A tryptophan on a loop was the landmark of this site on the target, a VCBS repeat-containing protein from Pseudomonadaceae. Its broad ring offered a surface to pack against and an NH group for hydrogen bonding.

Target sequence: MKLPIVLLMLASFNSVAGEAEVCKGNKGVRSFLSEWREGGSVTDVLTTIQGSEMLRERGRVAYQADLNGDGNQDYIFESFDSQGSAKDRTFGIFIQCWGFLQFIGGDYFAGVEEIGSKNNGYNDVIFLSYQRDEWDEVIYAEGQTLTRSHVWSFNPGSGRYESGMD

Starting minibinder, 73 residues: DEKLIKEGFDFLERAVELVYEQYQKNPENFSLEEFKEEQENFIKESFGEDEELYKIQLKKFYELYEELKEKIQ

Here is the predicted structure of the unmutated complex.
Amino acid sequence: MKLPIVLLMLASFNSVAGEAEVCKGNKGVRSFLSEWREGGSVTDVLTTIQGSEMLRERGRVAYQADLNGDGNQDYIFESFDSQGSAKDRTFGIFIQCWGFLQFIGGDYFAGVEEIGSKNNGYNDVIFLSYQRDEWDEVIYAEGQTLTRSHVWSFNPGSGRYESGMD
Amino acid sequence: DEKLIKEGFDFLERAVELVYEQYQKNPENFSLEEFKEEQENFIKESFGEDEELYKIQLKKFYELYEELKEKIQ
């Protein structure tokens, strides 16, 4: 299983606490879509590091919504470069900050199920993951993959979305 | 460097396209001042160590910014 290079790079930067500080986190690290498209569309995520090097990862906009109520459309991006074992894809949550994106959470999932209620100013994101048997094979029921939901919520202490684990 | 200049311009152009689309969808929740401040901060953070690149990117941004202002008037 391998993580895409963009999400690995973004995961290594610290966030600042609080929703007002998300757009000021990871100084000099900004992302954007190569084409600003609606959900379902294929595009690349491009990331600059202090304006010098562009990291590129191809994928699609899995979801587009204003997650934190600031009036800007935010993006959940599904990477095509994250082909880990058996159908998993890397998803990244990006807050749009007046023309650039800040990565504030991600992991391997099957998809975005829905957007939940707001907690700490940010909508929960409900992801799906594939359920797997003892052989690490995706389980099918009635011809469809068996999945389960994971609620991801914004944590103001870390400035990132995190799994509730509860 | 010509590659860095082009990449910076691409980013600035994409940013303006995005905020104009946001203006068209929700003009009541749009702020030129916030956009300007965030882009100026980005340009300083990205190019501020190279005075020549900084001036080039900032000039390009203000050209795009003035075009944006005319489109939303």
């Amino acid at each position: 299983m391998k993580l895409p290079i963009v999400l690995l790079m973004l995961a290594s930067f610290n966030s600042v606490a609080g929703e007002a500080e998300v757009c000021k986190g990871n100084k000099g690290v900004r992302s954007f879509l190569s084409e600003w498209r609606e959900g379902g569309s294929v595009t690349d995520v491009l990331t600059t590091i202090q304006g010098s090097e562009m990291l590129r990862e191809r994928g699609r906009v899995a979801y587009q919504a204003d997650l934190n109520g600031d009036g800007n459309q935010d993006y959940i991006f599904e990477s095509f470069d994250s082909q880990g074992s058996a159908k998993d894809r890397t998803f990244g949550i990006f807050i749009q900050c007046w023309g650039f994106l800040q990565f504030i959470g991600g992991d391997y999932f099957a998809g975005v199920e829905e957007i939940g209620s707001k907690n700490n100013g940010y909508n929960d994101v409900i992801f799906l993951s594939y359920q797997r048997d003892e052989w690490d094979e995706v389980i099918y029921a009635e011809g469809q993959t068996l999945t389960r939901s994971h609620v991801w919520s914004f944590n103001p202490g870390s400035g990132r979305y995190e799994s509730g684990m509860d | 460097d010509e590659k860095l200049i082009k990449e910076g311009f691409d980013f600035l152009e994409r940013a303006v396209e995005l905020v104009y689309e946001q203006y068209q969808k929700n003009p009541e929740n749009f702020s030129l001042e916030e956009f300007k401040e965030e882009q100026e901060n980005f340009i300083k953070e990205s190019f501020g160590e190279d005075e020549e690149l900084y001036k080039i990117q900032l000039k390009k941004f203000y050209e795009l910014y003035e075009e944006l202002k005319e489109k939303i008037q």

All structures and effects on binding described here were computed, and none was tested by experiment.

In the starting model, that tryptophan, target W98, was surrounded by binder V19 on helix 1, F30 and S31 on the following loop, and E34, F35, E38 and Q39 on helix 2. Nearby, binder F11 lay against target F32 and F100. Every replacement below was made in the binder, and each mutant was compared with its parent, the best design up to that point.

## Mutant 1: positions 11 and 31

Replacing F with Y at position 11 and S with T at position 31 likely disfavored complex formation. In the parent, F11 met target F32 and F100, and S31 touched target W98. The mutant could not be placed reliably on the target. A tyrosine hydroxyl may have been costly in such oily surroundings, but neither replacement was tested alone. The parent was kept.

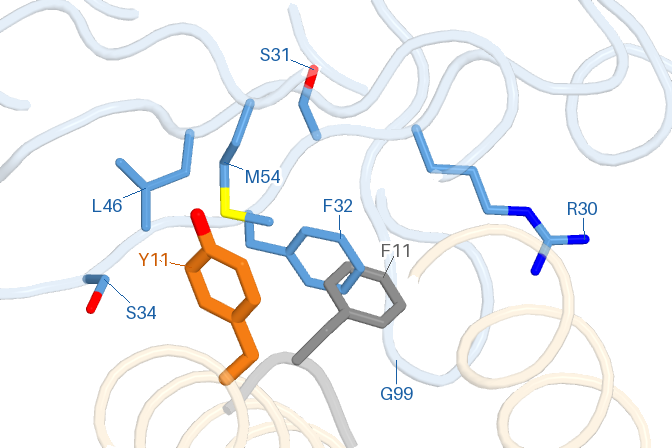
F to Y at position 11, with the old side chain in gray, the new one in orange and target residues, including F32 and M54, in blue. Here and below, any dashes link polar atoms that lie close in one sampled model; the discussion ignores those that don't recur across predictions.

## Mutant 2: position 45

Predicted binding after E to D at position 45 remained comparable. The shorter acid on helix 2 kept the salt bridge to target R30, and its backbone formed a hydrogen bond with that of target G51. Helix 1 gained contact with target E35 but gave up some packing on target S52, M54 and F32. Gains and losses may have balanced, and the parent stayed.

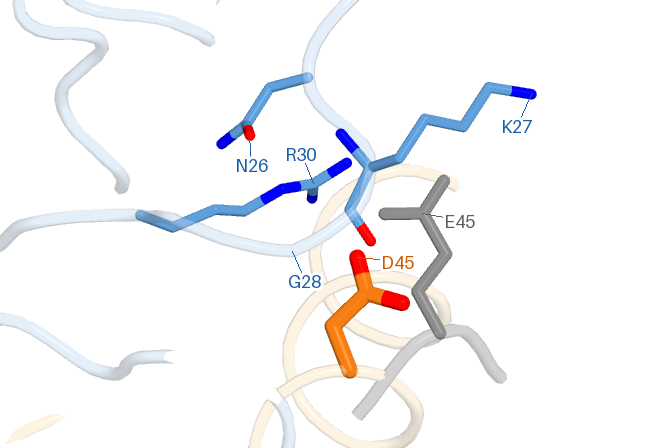
E to D at position 45, beside target N26, K27, G28 and R30.

## Mutant 3: positions 34 and 47

With E to I at position 34 and F to L at position 47, the modeled association seemed to deteriorate. On helix 2, E34 had hydrogen-bonded to target W98 and F47 had rested on target G51. An isoleucine side chain cannot make that bond, and leucine offers less surface than phenylalanine, but no dependable model showed which mattered. Neither was retained.

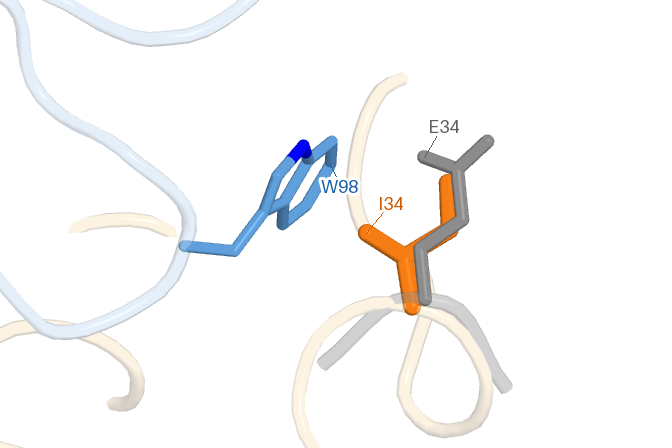
E to I at position 34, next to target W98.

## Mutant 4: positions 11 and 38

Together, F to M at position 11 and E to Y at position 38 likely favored complex formation. The binder's flexible M11 preserved the contacts with target F32 and F100 and also reached target M54. Where binder E38 had only leaned on target W98, Y38 spread across target C23, C97 and W98, hydrogen-bonding to target R30 and the C23 backbone.

Broader nonpolar coverage at either position could have outweighed the contacts that binder R14 lost with target S34 and W36. This mutant became the parent.

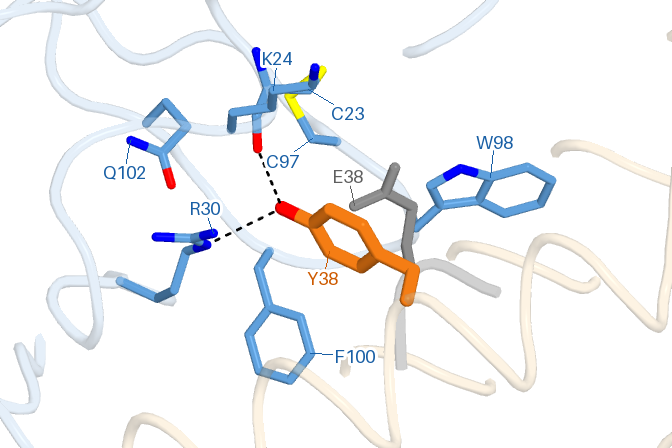
E to Y at position 38, among target C23, R30, C97 and W98.

## Mutant 5: position 46

Computed binding improved after S to T at position 46. This helix 2 residue kept its backbone hydrogen bond to target G51 and now also packed against target T48. Threonine is serine with an extra methyl group, so it plausibly added packing without sacrificing the small polar group. T46 was carried forward.

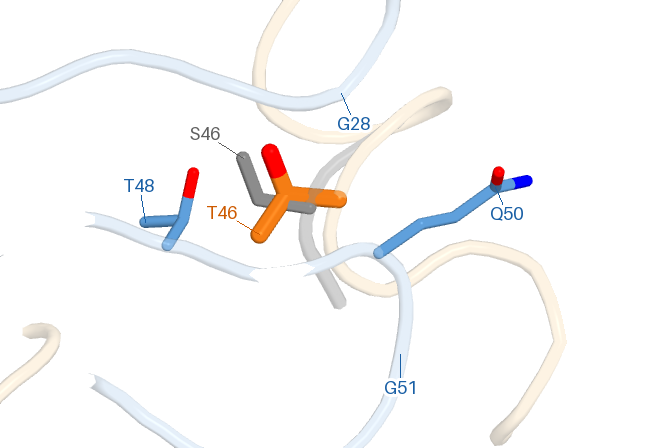
S to T at position 46, near target T48 and G51.

## Mutant 6: positions 38 and 46

With Y to D at position 38 and T to S at position 46, the predicted association deteriorated sharply. No trustworthy arrangement of the complex emerged. Serine undid the preceding gain, and a short, charged aspartate was unlikely to cover target C23, C97 and W98 as the tyrosine ring had. The parent kept Y38 and T46.

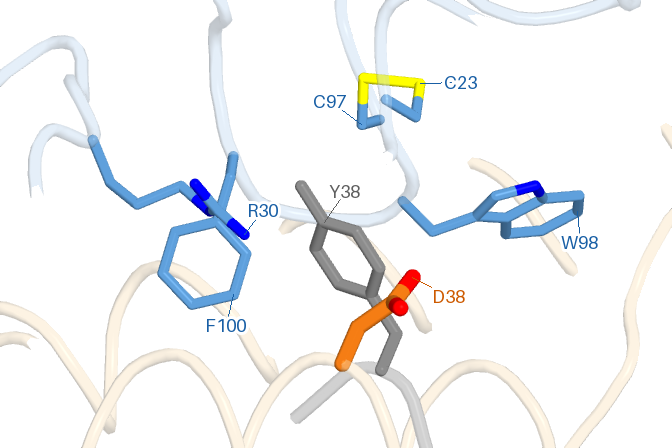
Y to D at position 38, with target C23, R30, C97 and W98.

## Mutant 7: positions 14 and 30

The pairing of R to W at position 14 and F to Y at position 30 was predicted to strongly disfavor complex formation. Binder R14 had sat near the similarly charged target R37, and binder F30 against target W98. Removing a repulsion might have been expected to help, yet the mutant had no reliable placement. The old contacts did not explain the result, and both replacements were dropped.

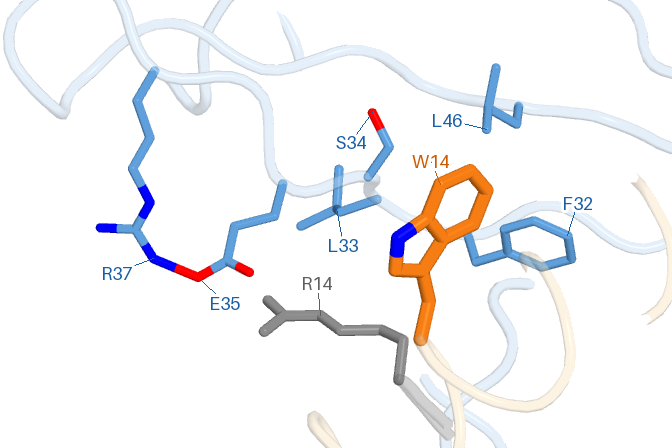
R to W at position 14, near target F32, S34 and R37.

## Mutant 8: positions 35 and 45

Predicted binding after F to I at position 35 and E to K at position 45 improved greatly. Binder I35 still packed against target W98, with a more compact side chain. Position 45 exchanged its contacts with target K27 and G28 for packing on target N26 and a hydrogen bond to the target G25 backbone.

Binder Q22 and E34 also gained hydrogen bonds to target Q96 and W98, respectively, although binder F30 left that tryptophan and binder Y38 lost its bond to target C23. The helices may have settled into a better fit, but the credit could not be divided between the replacements. Both entered the parent.

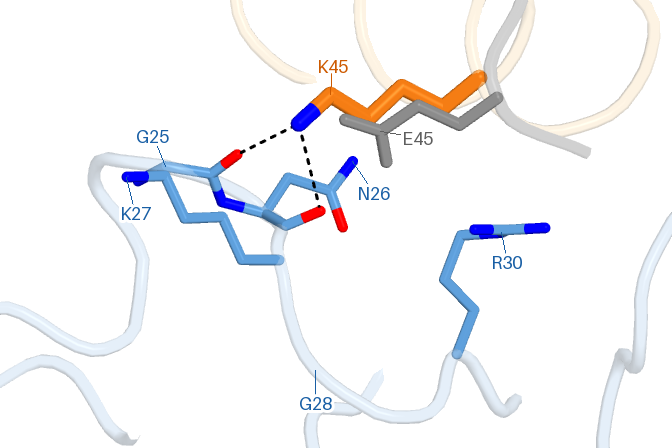
E to K at position 45, beside target G25, N26, K27 and G28.

## Mutant 9: positions 14 and 29

With R to N at position 14 and N to T at position 29, the modeled association seemed to deteriorate greatly. Binder N14 bonded to the backbone of target E35 instead of S34. In the binder's loop, T29 only grazed the target, whereas N29 had bonded to the backbone of target D70 and packed on G71. Either lost anchor could have mattered, and the parent was retained.

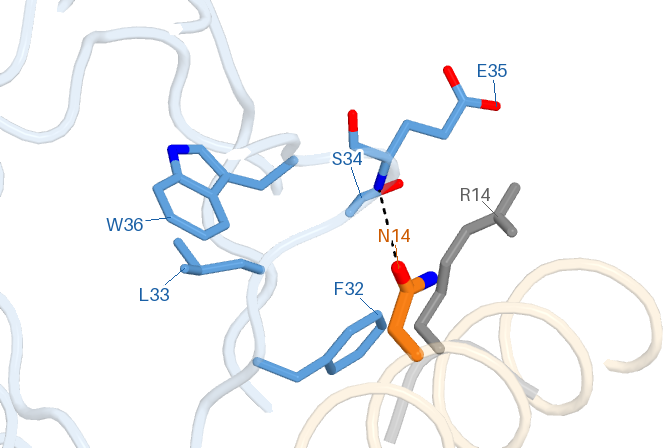
R to N at position 14, alongside target S34, E35 and W36.

## Mutant 10: positions 41 and 47

Combining N to L at position 41 with F to Y at position 47 likely disfavored complex formation by a wide margin. Position 41 hardly met the target in either form. Binder Y47 rested on target G51, giving up the packing of F47 on target S52 and M54, and binder Y38, F42 and T46 also lost contacts. This suggested a less well seated helix 2, and the mutant was set aside.

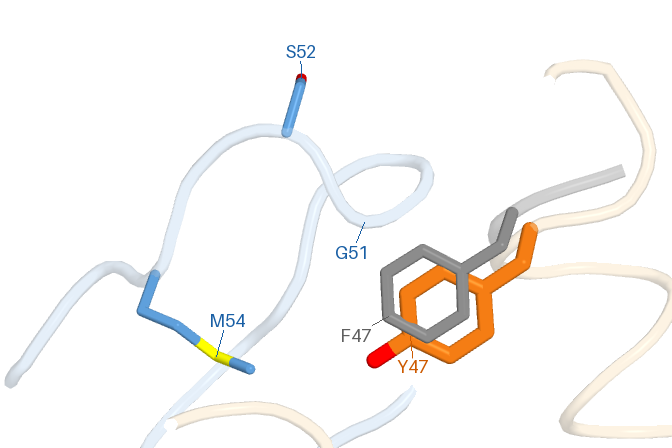
F to Y at position 47, with target G51, S52 and M54.

## Mutant 11: positions 11 and 46

Computed binding after M to A at position 11 and T to L at position 46 deteriorated severely. The binder's small A11 touched target F32 but no longer reached M54 or F100. Binder L46 packed against target R30, I49 and F100, but lacked the hydroxyl with which T46 could bond to that arginine. The extra packing apparently did not repay the losses, and neither replacement was kept.

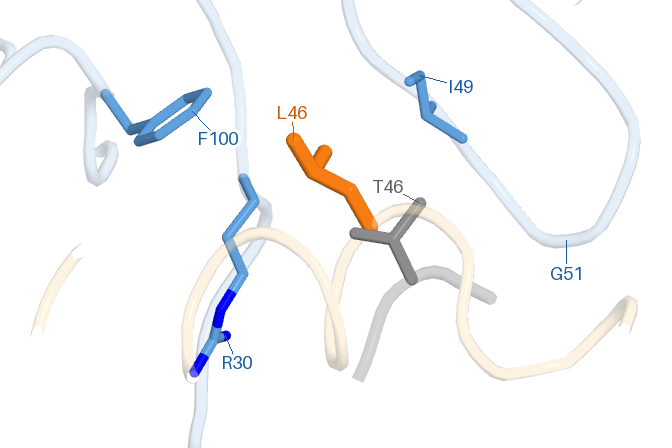
T to L at position 46, among target R30, I49 and F100.

## Mutant 12: position 14

With R to E at position 14, the predicted association weakened greatly. Binder E14 still touched target S34 but lost the hydrogen bond to its backbone. The binder shifted, separating its F42 from target I49 and breaking the bond from its T46 to target R30.

This single replacement showed that position 14 mattered in its own right. Arginine's long, flexible reach and hydrogen-bond donors may have been the reason, since glutamate, asparagine and tryptophan each lack part of that combination. R14 stayed.

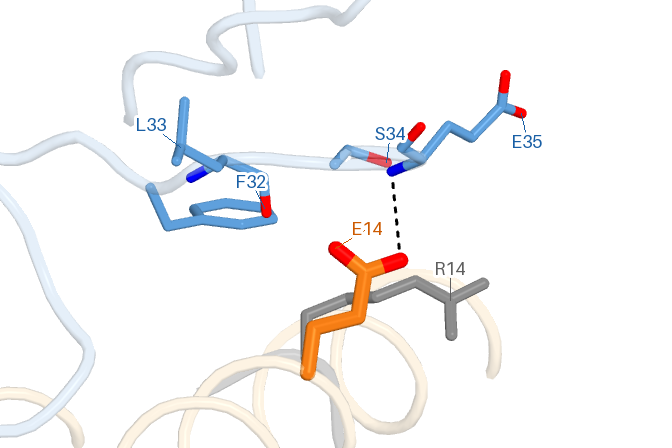
R to E at position 14, near target F32, L33, S34 and E35.

## Mutant 13: positions 35 and 39

Together, I to F at position 35 and Q to F at position 39 likely disfavored complex formation strongly. Binder I35 had packed on target W98, while binder Q39 bonded to that residue's backbone and touched target F100. Phenylalanine could not supply the bond, and two added rings may have crowded the site, though no credible complex was available to check. The parent was unchanged.

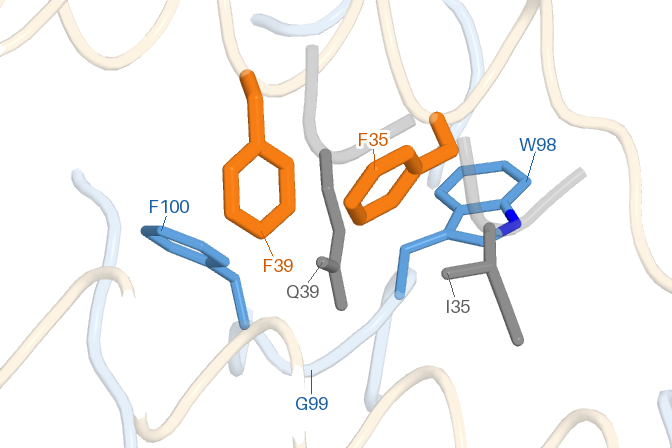
Q to F at position 39 and I to F at position 35, by target W98, G99 and F100.

## Mutant 14: positions 15 and 18

Predicted binding fell steeply after A to K at position 15 and L to P at position 18. Binder A15 had fitted against target G99 and F100, and binder L18 against target Q96. The mutant's position on the target was uncertain. Lysine may have been too large for the alanine's space, and proline, lacking a backbone NH, may have disrupted helix 1. Both were discarded.

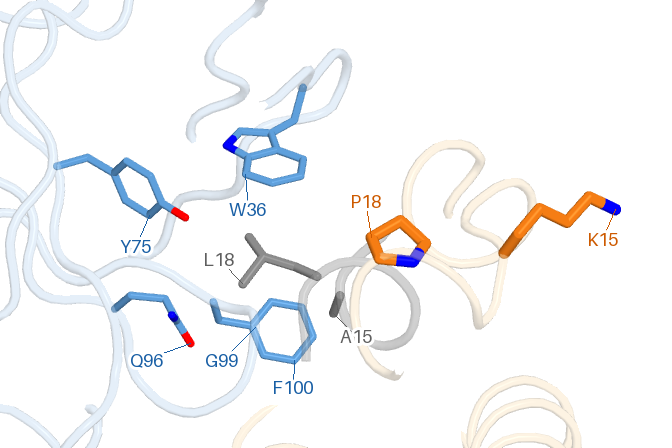
L to P at position 18 and A to K at position 15, laid onto the parent's pose near target Q96, G99 and F100.

## Mutant 15: position 35

With I to M at position 35, the modeled association seemed to deteriorate. Methionine still met target W98, and new contacts included a salt bridge from binder E7 to target R56. However, binder Q22 lost its hydrogen bonds to target Q73 and Q96, and binder R14 its packing on target S34. Compact isoleucine may have seated the binder better than the longer methionine or phenylalanine. I35 remained.

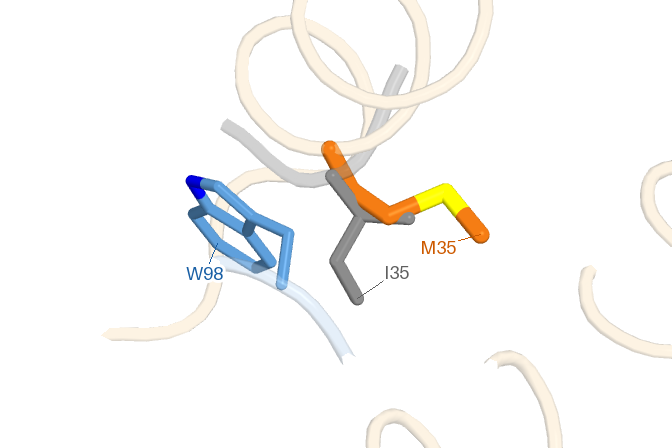
I to M at position 35, against target W98.

## Mutant 16: positions 14 and 34

The combination of R to A at position 14 and E to R at position 34 was expected to disfavor complex formation heavily. Binder A14 touched target F32 but made no bond to target S34. Binder R34 lay against target W98 without the hydrogen bond that glutamate had accepted. Each replacement thus removed a polar link, a plausible cost in either case, and neither was adopted.

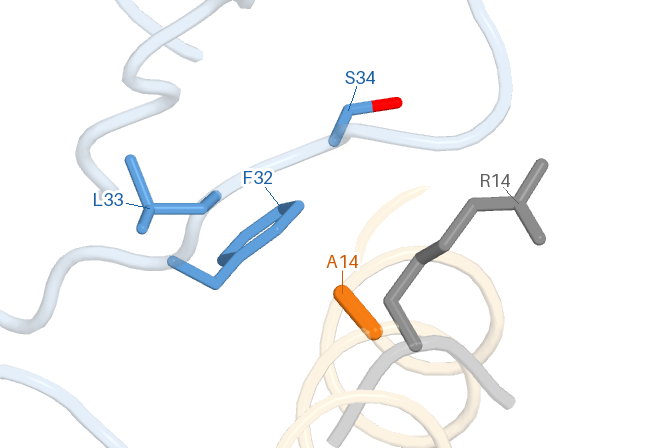
R to A at position 14, beside target F32, L33 and S34.

## Mutant 17: positions 19 and 39

Computed binding after V to T at position 19 and Q to R at position 39 deteriorated greatly. The binder's more polar T19 only brushed target W98, where valine had packed. Binder R39 kept glutamine's contacts with target W98 and F100 but brought a charge beside them, and binder E34 lost its bond to the tryptophan. Added polarity may have unsettled this aromatic patch. The parent stood.

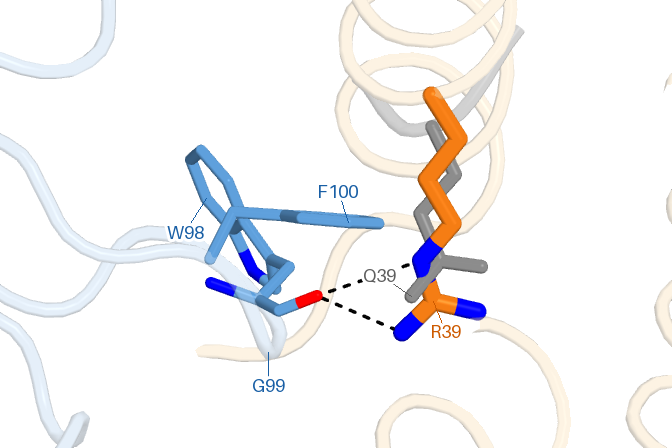
Q to R at position 39, with target W98, G99 and F100.

## Mutant 18: positions 11 and 46

With M to W at position 11 and T to E at position 46, the predicted association seemed far poorer. Binder W11 kept target F32 and M54 but traded F100 for T48. Binder E46 bonded to target T48 and the G51 backbone instead of R30, and binder F42 left target I49. The larger side chains found partners, but perhaps at the expense of the overall fit. Neither was carried forward.

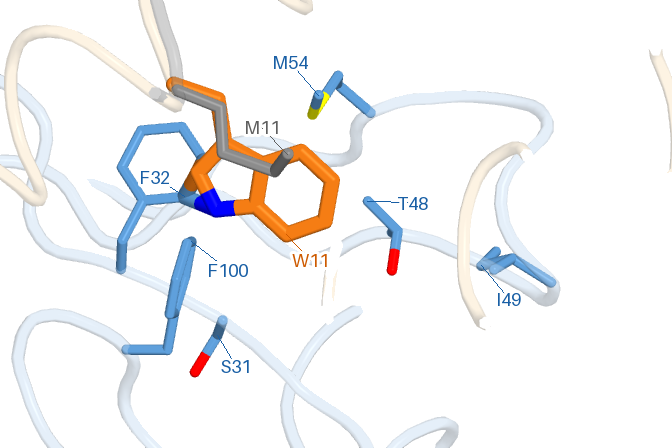
M to W at position 11, among target F32, T48, M54 and F100.

## Mutant 19: positions 29 and 42

Together, N to Y at position 29 and F to M at position 42 likely disfavored complex formation. Binder Y29 still touched target G71 but lost the hydrogen bond to the target D70 backbone. Binder M42 met only target F100, whereas the phenylalanine ring had also covered target R30 and I49. Either loss could have been responsible, and the parent was kept.

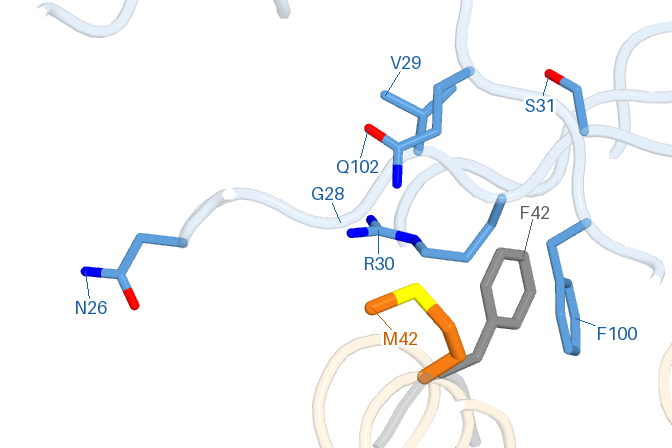
F to M at position 42, near target R30, F100 and Q102.

## The resulting design

The best design overall was mutant 8, predicted to bind far better than the start. It carried F to M at position 11, F to I at position 35, E to Y at position 38, E to K at position 45 and S to T at position 46.

Final sequence: DEKLIKEGFDMLERAVELVYEQYQKNPENFSLEEIKEYQENFIKKTFGEDEELYKIQLKKFYELYEELKEKIQ

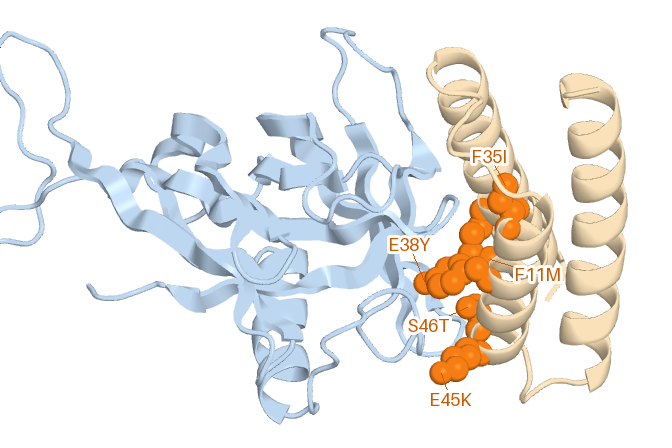
The whole final complex, with the target in pale blue, the binder in pale orange and the side chains that differ from the start as orange spheres.

## What this target wanted

The predictions favored a binder that enclosed target W98 with compact nonpolar residues, V19 and I35, and an aromatic Y38 that extended onto target C23 and C97. Across the neighboring surface of target F32, I49, M54 and F100, they favored a flexible M11, a small A15 and the rings of F42 and F47.

Around this core, the preferred binder made hydrogen bonds from R14 to target S34, Q22 to target N72 and Q96, N29 to target D70, E34 and Q39 to target W98, K45 to target G25, and T46 to target R30. Single replacements directly supported a long, positively charged arginine at position 14, isoleucine at 35 and threonine at 46. The other preferences rested on paired replacements or modeled contacts and were less certain.

The predictions argued against removing the binder's R14, bringing extra bulk to positions 15, 35 or 39, putting proline in helix 1, or placing an acid at position 38. They also disfavored mutants with a very small or very large residue at position 11 and something larger than threonine at 46, even when those side chains made new contacts.